Interviewer: The target is a DUF4160 domain-containing protein from Bacteroidota, possibly just one domain of it: MFSYALLEPGCYYLIQEKENAPLMMVHISVASDYCMYVCKYGEEEVMEWKKKTDPIFDIIELLSDNVVRDWQEVYNSTQDTYDYEEDEE

The starting binder is an antibody Fv: VH: QVQLVESGGGLIQPGGSLRLSCAVSGFTLINQVMTWVRQAPGKGLEWVSVILLYGITRYADSVVGRFTISRDNSKNTLYLQMNSLRAEDTAVYYCASPKQFWRYRGSFAYWGQGTLVTVSS VL: DIQMTQSPSTLSASVGDRVTITCRASQSISNELAWYQQKPGKAPKLLIYDATSLQSGVPSRFSGSGSGTEFTLTISSLQPDDFATYYCQQYYGGFRYTFGQGTKVDIK

The two are predicted to dock like this:
């Protein structure tokens, strides 16, 4: 069992937040004494505060710049989620 | 050992529909980048579609709006729904995947043996 | 989309020859290029990833070089098992991949 305290501000990680959950890229934006402001890259980008003591089931990888670029392009695409969902639904 | 097995190919008339399956063993689909690549008889390889984590998808311009990539994680199976088929869609269809997408990204170490789709009147 | 152009389209060579296949990208793709071997009736087999890295189980006579827009696959001493078609493929383009048109290597 790991925690958010292990993640460095300014870095991107691939984590498994809970057992059996899908892997997720997270970005550690800033840290305070007790909390971290993180961006979670799931179905969409979600910014939230996490306690440094909040658990992480597994930390898979500190992501390299090329992996981060690939995934940032996914979330920065001009193909909006609502257009995608309309086509799929 | 990792194994990808495509099925569902066959002969179909233009305008018809087919659903291809790719049964996966040796790893779980939920945490993988999965790809369809096709090859027309006597021609080169052509990327068709990719599905990422969280159901995010991308399509080649030649198939967008007609093909839908999906997966069923409980069956560990990848799908390609092909609608409004055209003669130029005639090809062997492969599913493919990298070993680990965060290291190998779009270099595909795992391939199925392919399934033939023939679109002909 | 990033276009990949291979040369030559076909070549004939003898066992023991040094064979070089070239792939050119329409824009810089850094080192984000793979090489595949495909034999008739079979799926492609990954040879090289990241332009120069040899895939596990691939003989050391295969090597890759290049970066940016121009890449080469070299077979240092052609063997009978190397009769195949070879493809380059870029993965720089945000999960939109493109392949070169292929190079067929015939053994004399």
């Amino acid at each position: 069992m790991f925690s958010y305290a292990l993640l460095e501000p300014g870095c991107y990680y691939l984590i498994q937040e809970k057992e059996n959950a899908p892997l997720m890229m997270v970005h550690i934006s800033v840290a305070s004494d007790y909390c971290m402001y993180v961006c979670k890259y799931g179905e969409e980008e979600v910014m939230e505060w996490k306690k440094k003591t909040d658990p992480i089931f597994d930390i898979i990888e500190l992501l390299s710049d090329n992996v981060v670029r690939d995934w940032q392009e996914v979330y920065n695409s001009t193909q909006d989620t609502y257009d995608y969902e309309e086509d799929e639904e | 050992q990792v194994q990808l097995v495509e099925s569902g190919g066959g002969l179909i008339q233009p305008g018809g529909s087919l659903r291809l399956s790719c049964a996966v063993s040796g790893f779980t689909l939920i945490n993988q980048v999965m790809t369809w690549v096709r090859q027309a008889p006597g021609k080169g390889l052509e990327w068709v579609s990719v599905i990422l984590l969280y159901g995010i998808t991308r399509y080649a311009d030649s198939v967008v709006g007609r093909f839908t990539i999906s997966r069923d994680n409980s069956k560990n199976t990848l799908y390609l729904q092909m609608n409004s088929l055209r003669a130029e869609d005639t090809a062997v269809y492969y599913c493919a995947s990298p070993k680990q997408f965060w290291r190998y990204r779009g270099s595909f170490a795992y391939w199925g043996q392919g399934t033939l789709v023939t679109v002909s009147s | 989309d990033i276009q990949m152009t291979q040369s030559p389209s076909t070549l004939s060579a003898s066992v023991g020859d040094r064979v070089t296949i070239t792939c050119r990208a329409s824009q810089s793709i850094s080192n984000e290029l793979a090489w595949y071997q495909q034999k008739p009736g079979k799926a492609p087999k990954l040879l090289i990833y990241d332009a120069t890295s040899l895939q596990s189980g691939v003989p050391s006579r295969f090597s890759g070089s290049g970066s940016g827009t121009e890449f080469t696959l070299t077979i240092s001493s052609l063997q009978p098992d190397d009769f195949a078609t070879y493809y380059c493929q870029q993965y720089y383009g945000g999960f939109r991949y493109t392949f070169g048109q292929g190079t067929k290597v015939d053994i004399k």

Where does it sit?

Designer: On a helical stretch from N66 to S77, alongside strand residues L14, M24, Y41, I60 and E61 and loop residues P22, L23, G42, E43 and L63. Binder residues carry HC or LC, for heavy or light chain, and unprefixed ones are the target's. Numbering is sequential along each chain. Every structure and binding outcome here is computed, not measured. Each trial is compared with the parent sequence, the best design up to that point.

Interviewer: HC I56, in CDR-H2, rests against V74. Is predicted binding better after HC I56K, or not?

Designer: Better, the prediction says. Lysine keeps V74, adds Y75 and hydrogen-bonds to the backbone of E43. Its longer reach probably helps it span helix and loop. The change joins the parent sequence.

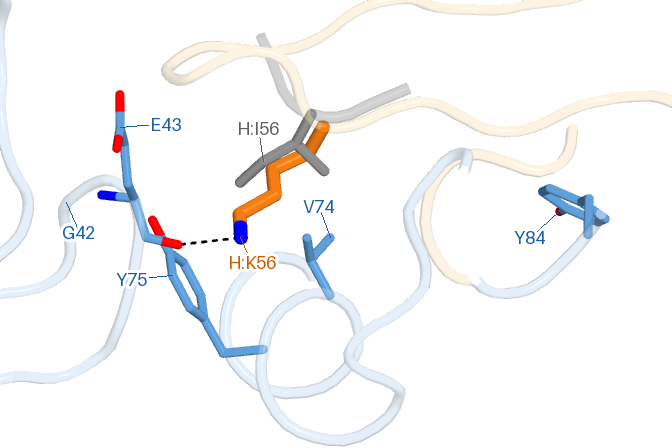
HC I56K near G42, E43, V74, Y75 and Y84, with the old side chain gray, the new one orange and target residues blue. These views use one predicted model apiece and draw its polar contacts as dashes; a bond that most other predictions lack is treated as absent in the text.

Interviewer: HC N31, in CDR-H1, touches L23 and hydrogen-bonds to its backbone, while LC Y92, in CDR-L3, lies against R69. What's the verdict on HC N31M with LC Y92E?

Designer: Unfavourable, with weaker predicted binding. Methionine still touches L23 but loses the hydrogen bond, and neighbouring backbone contacts rearrange. Glutamate forms a salt bridge with R69, which apparently doesn't repay what the pair gives up.

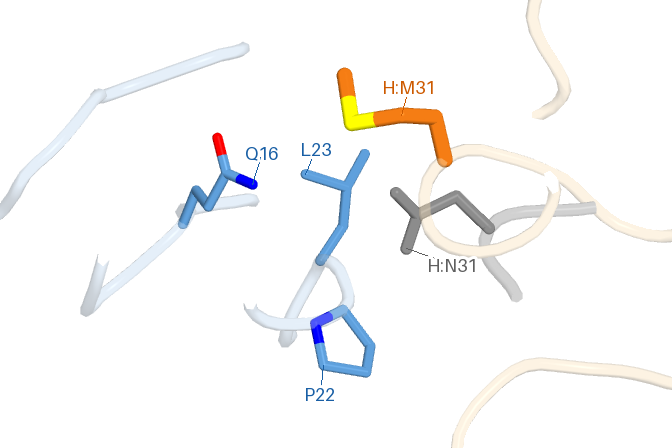
HC N31M with Q16, P22 and L23.

Interviewer: HC L53, in CDR-H2, contacts L23 and W71. HC R105, in CDR-H3, lies along N66 and V67 and pairs with D70, near the like-charged R69. Could HC L53I with HC R105G tighten the predicted hold?

Designer: No, the modelled hold is much looser. Isoleucine keeps only W71, glycine makes no lasting contact, and the binder shifts, pulling HC F101 off L14. Either change could contribute.

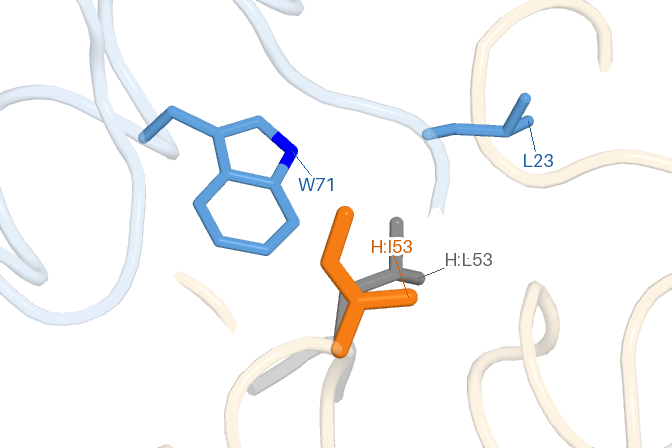
HC L53I with L23 and W71.

Interviewer: Imagine the parent sequence with only HC L53I, replacing that leucine between L23 and W71. How would its computed affinity compare?

Designer: Lower predicted affinity. L23 is lost again, probably because isoleucine branches nearer the backbone and fills the space differently. The drop is smaller than the pair's, suggesting that removing HC R105 carries its own cost.

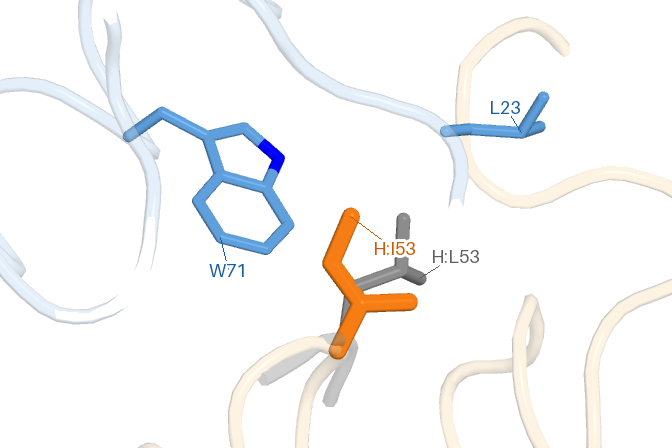
HC L53I as a single change, beside L23 and W71.

Interviewer: HC F101, in CDR-H3, sits against L14 and W71. Would HC F101Y be expected to raise or lower binding?

Designer: It's predicted to lower it, and by a lot. The model finds no reliable placement for the binder. Tyrosine adds only a hydroxyl, so I infer that this greasy spot tolerates a polar tip poorly.

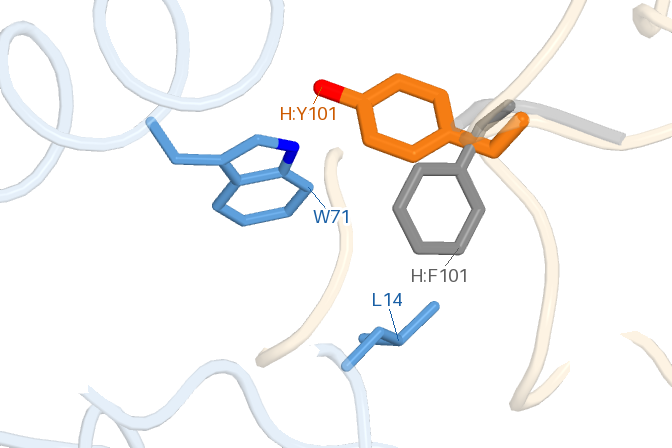
HC F101Y with L14 and W71, the variant overlaid on the parent's pose.

Interviewer: In CDR-H2, HC Y54 covers P22, L23, M24, G42 and E43 and hydrogen-bonds to the L23 backbone. HC R58 only grazes E73, V74, S77 and Q79. Is modelled binding better after HC Y54V with HC R58K?

Designer: No, it's predicted to be far worse. Valine reaches only G42. Lysine gains V74 packing and a salt bridge to D80, so the lost tyrosine is the likelier cause, though it isn't isolated.

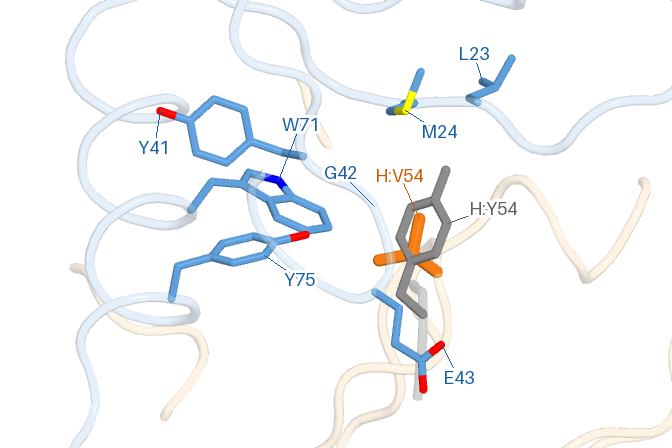
HC Y54V with L23, M24, Y41, G42, E43, W71 and Y75.

Interviewer: In CDR-L3, LC Y91 brushes D70, and LC G94 brushes D70 and E73. Your verdict on LC Y91D with LC G94D?

Designer: Strongly unfavourable in the model. LC D91 finds no stable partner, and LC D94 sits close to the like-charged E73. HC L52 also loses W71 and V74, and HC L53 loses L23. Repulsion from the helix's acidic face plausibly unsettles the wider interface.

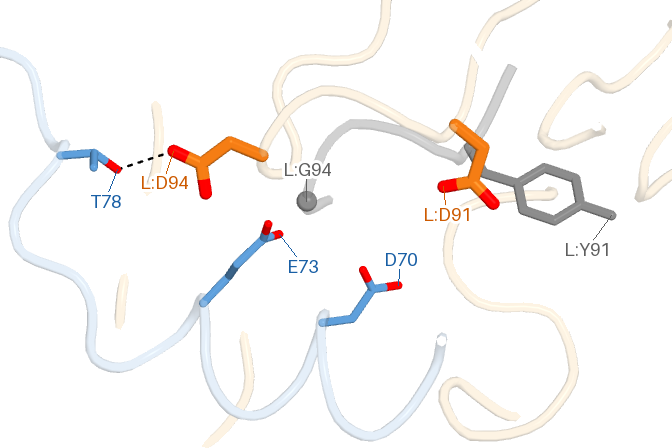
LC G94D and LC Y91D with D70, E73 and T78.

Interviewer: Could HC R58N with HC F101W give a tighter modelled hold? The arginine skims the helix's end, and the phenylalanine meets L14 and W71.

Designer: No, the predicted hold stays similar. Asparagine hydrogen-bonds to Q79, and tryptophan keeps L14 and W71, so the larger ring seems to fit. Neither change is kept from this trial.

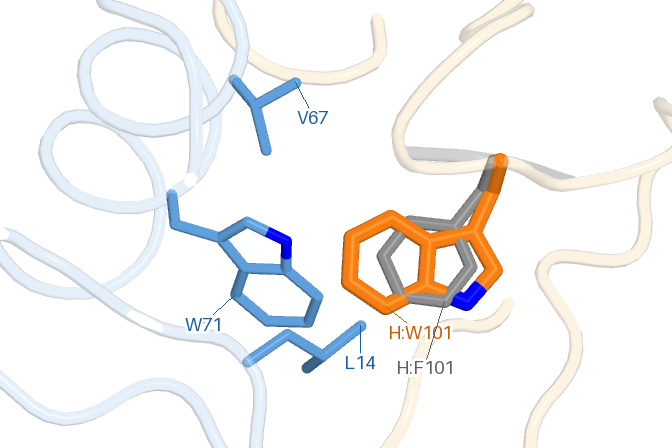
HC F101W with L14, V67 and W71.

Interviewer: HC I30, in CDR-H1, leans on P22. How would a version differing only by HC I30L compare?

Designer: Comparable computed affinity. Leucine makes the same contact, so this spot seems indifferent to the branching. The parent sequence stays.

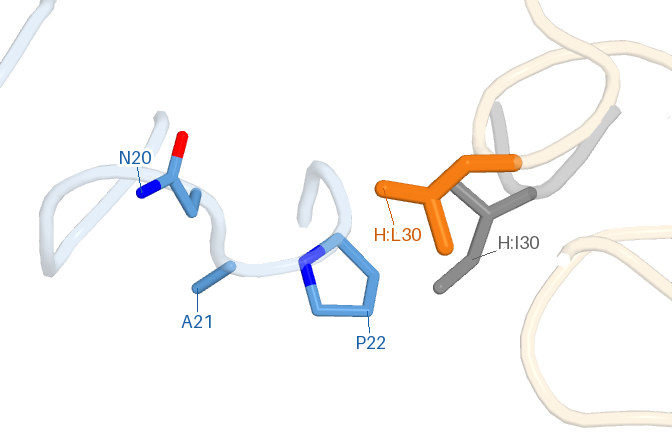
HC I30L with N20, A21 and P22.

Interviewer: HC Y54 bridges the P22 and G42 loops, while HC R103, in CDR-H3, hardly reaches E61. Would HC Y54M with HC R103Y be expected to raise or lower binding?

Designer: Lower it sharply, by prediction, with no trustworthy arrangement left. Methionine lacks tyrosine's flat ring and hydroxyl, which may matter, but HC R103Y could share the blame.

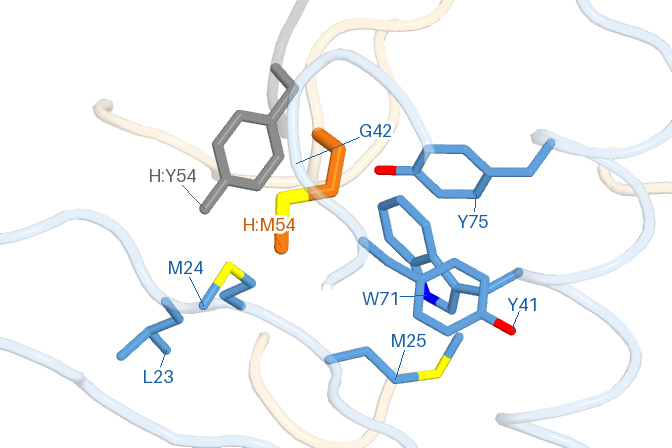
HC Y54M with L23, M24, M25, Y41, G42, W71 and Y75, the variant overlaid on the parent's pose.

Interviewer: Now HC Y54N with HC K56T, changing that same tyrosine and the lysine that meets E43, V74 and Y75. Better, or not?

Designer: Not. Predicted binding is far worse, and the placement is uncertain. Both side chains get shorter, so CDR-H2 may no longer reach across the site.

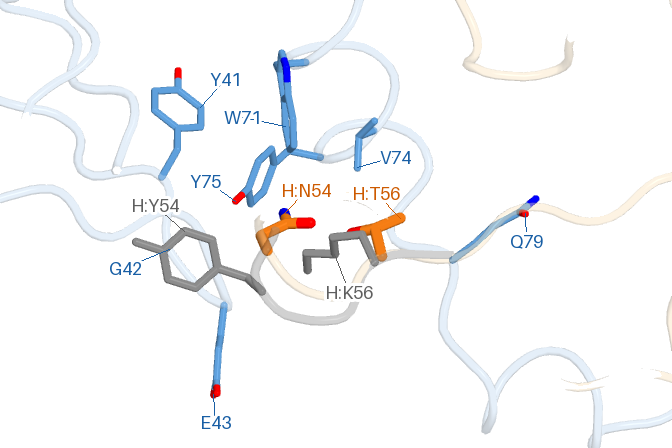
HC Y54N and HC K56T with Y41, G42, E43, W71, V74, Y75 and Q79, overlaid on the parent's pose.

Interviewer: HC L52, in CDR-H2, and LC F95, in CDR-L3, both press on W71 and V74, and LC F95 also on D70. What's the verdict on HC L52I with LC F95L?

Designer: Very unfavourable, as computed, and no convincing complex emerges. Both replacements are hydrophobic, so shape and size probably matter on this helix face. I can't separate their effects.

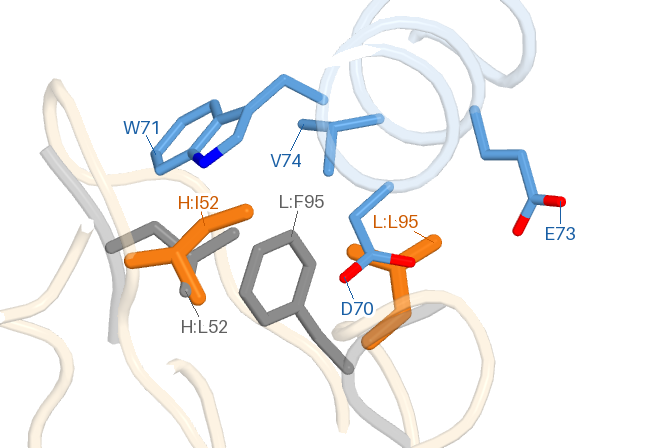
LC F95L and HC L52I with D70, W71, E73 and V74, overlaid on the parent's pose.

Interviewer: LC Y92 lies against R69. Could LC Y92I tighten the computed hold?

Designer: No, a much looser one is predicted. Isoleucine has no consistent contact, and the binder moves. An aromatic face can lie along an arginine and attract its charge, which isoleucine presumably can't reproduce.

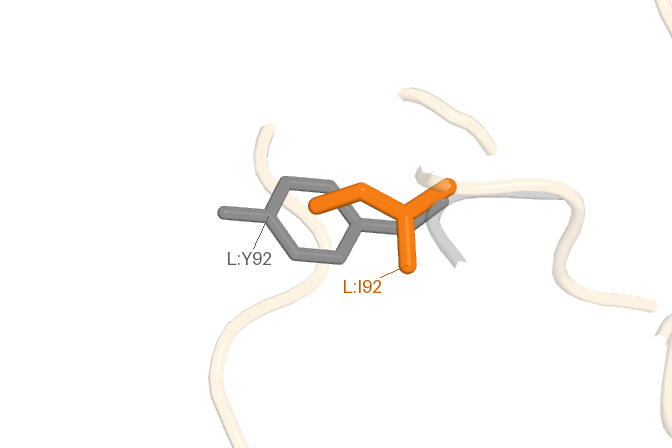
LC Y92I, with the old binder overlaid on the new pose and no target residue close enough to draw.

Interviewer: HC W102, in CDR-H3, spans L14, L23, I60 and E61, and LC F95 covers D70, W71 and V74. With HC W102V and LC F95R, how would the modelled affinity compare?

Designer: Far lower predicted affinity, without a dependable pose. Valine is probably too small for that broad patch, and arginine brings charge to a largely hydrophobic one. Either might be enough.

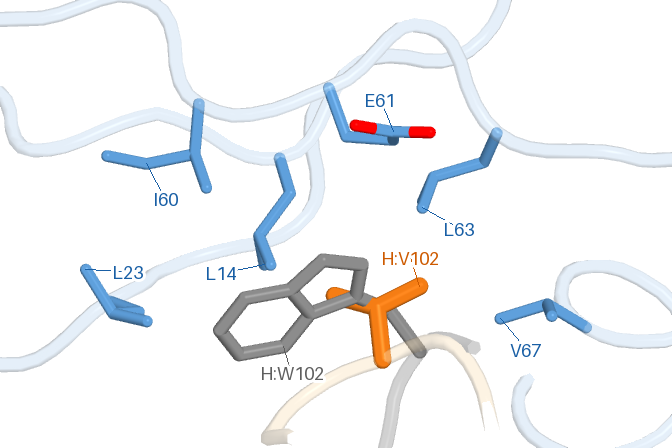
HC W102V with L14, L23, I60, E61, L63 and V67, the variant overlaid on the parent's pose.

Interviewer: HC F101 contacts L14 and W71, while LC G94 just grazes D70 and E73. Is HC F101W with LC G94S predicted to raise or lower binding?

Designer: Raise it, the prediction says. Tryptophan now reaches V67 as well. Serine hydrogen-bonds to D70 and nestles against it and E73, and the LC Y92 backbone gains a hydrogen bond to R69. A small, neutral donor seems to suit these acids. The tryptophan brought no net gain alongside HC R58N, which hints at the serine, but neither is tested alone. Both enter the parent sequence.

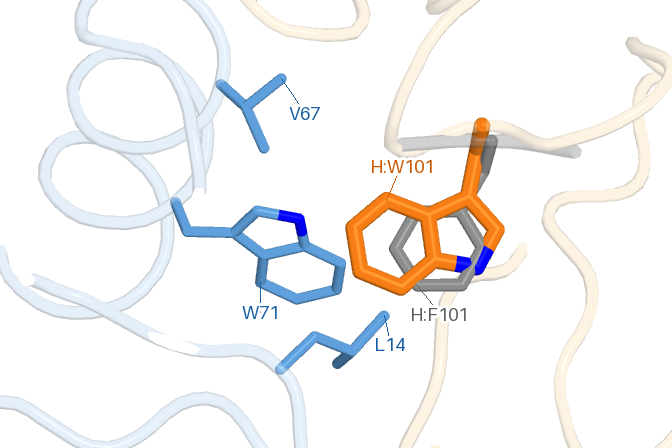
HC F101W with L14, V67 and W71.

Interviewer: HC K56 meets E43, V74 and Y75, and HC W101 meets L14, V67 and W71. Is computed binding better after HC K56I with HC W101Y?

Designer: No, far worse in the prediction. Isoleucine keeps V74 and Y75 but loses the E43 bond. Tyrosine hydrogen-bonds to D70 and gives up L14. Each residue has already fared worse alone at its position, so both probably contribute.

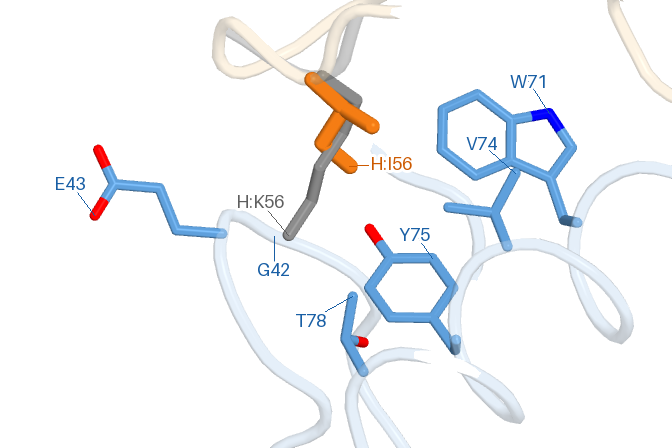
HC K56I with G42, E43, W71, V74, Y75 and T78.

Interviewer: And the verdict on HC K56F, replacing that lysine's backbone bond to E43 and its packing on V74 and Y75?

Designer: Neutral. Predicted binding is about unchanged, so lysine stays. Phenylalanine keeps V74 and Y75 without the hydrogen bond, so neither that bond nor the charge looks essential. Broader packing may compensate, though the contacts alone don't explain why isoleucine does less well.

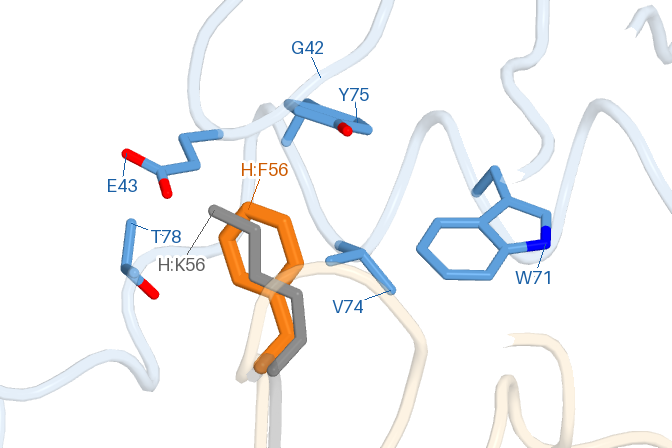
HC K56F with G42, E43, W71, V74, Y75 and T78.

Interviewer: LC E32, in CDR-L1, forms a salt bridge with R69. Could LC E32Y give a tighter predicted hold?

Designer: No, the expected hold is far looser, and the model can't settle on a placement. Tyrosine removes the charge pairing and adds bulk, so the salt bridge may be an anchor.

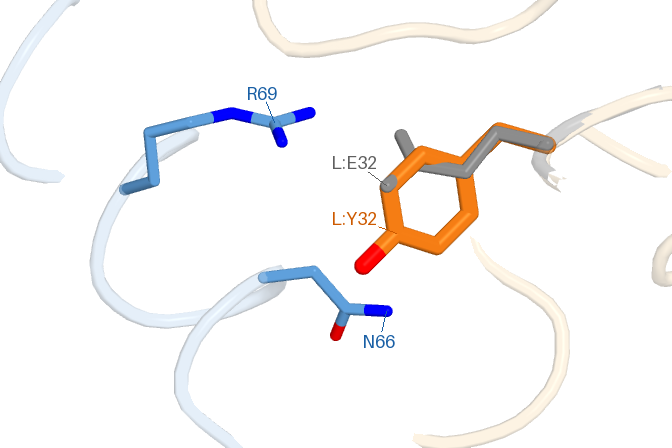
LC E32Y with N66 and R69, the variant overlaid on the parent's pose.

Interviewer: Which design comes out best?

Designer: The one carrying HC I56K, HC F101W and LC G94S. It is predicted to bind far better than the start, with a confidently modelled interface: VH: QVQLVESGGGLIQPGGSLRLSCAVSGFTLINQVMTWVRQAPGKGLEWVSVILLYGKTRYADSVVGRFTISRDNSKNTLYLQMNSLRAEDTAVYYCASPKQWWRYRGSFAYWGQGTLVTVSS VL: DIQMTQSPSTLSASVGDRVTITCRASQSISNELAWYQQKPGKAPKLLIYDATSLQSGVPSRFSGSGSGTEFTLTISSLQPDDFATYYCQQYYGSFRYTFGQGTKVDIK

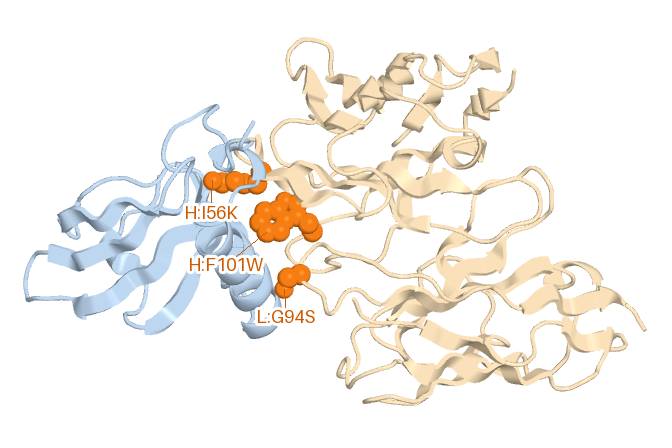
The whole final complex, target pale blue and binder pale orange, with side chains that differ from the start as orange spheres.

Interviewer: So what does this target want from a binder?

Designer: The predictions favour well-shaped hydrophobic side chains over L14, L23, V67, W71 and V74. That means leucine at HC 53, and tryptophan or phenylalanine at HC 101. They also favour keeping HC L52, HC Y54, HC W102 and LC F95, along with HC N31 at the L23 backbone, though those are only changed in pairs. HC 56 suits lysine or phenylalanine, and HC 30 accepts leucine or isoleucine.

On the helix's charged side, they favour glutamate at LC 32 and tyrosine at LC 92 for R69, with HC R105 and a small donor such as LC S94 for D70. They argue against tyrosine at HC 101, isoleucine at HC 53, shrinking the aromatic contacts, and adding acids to CDR-L3 beside D70 and E73.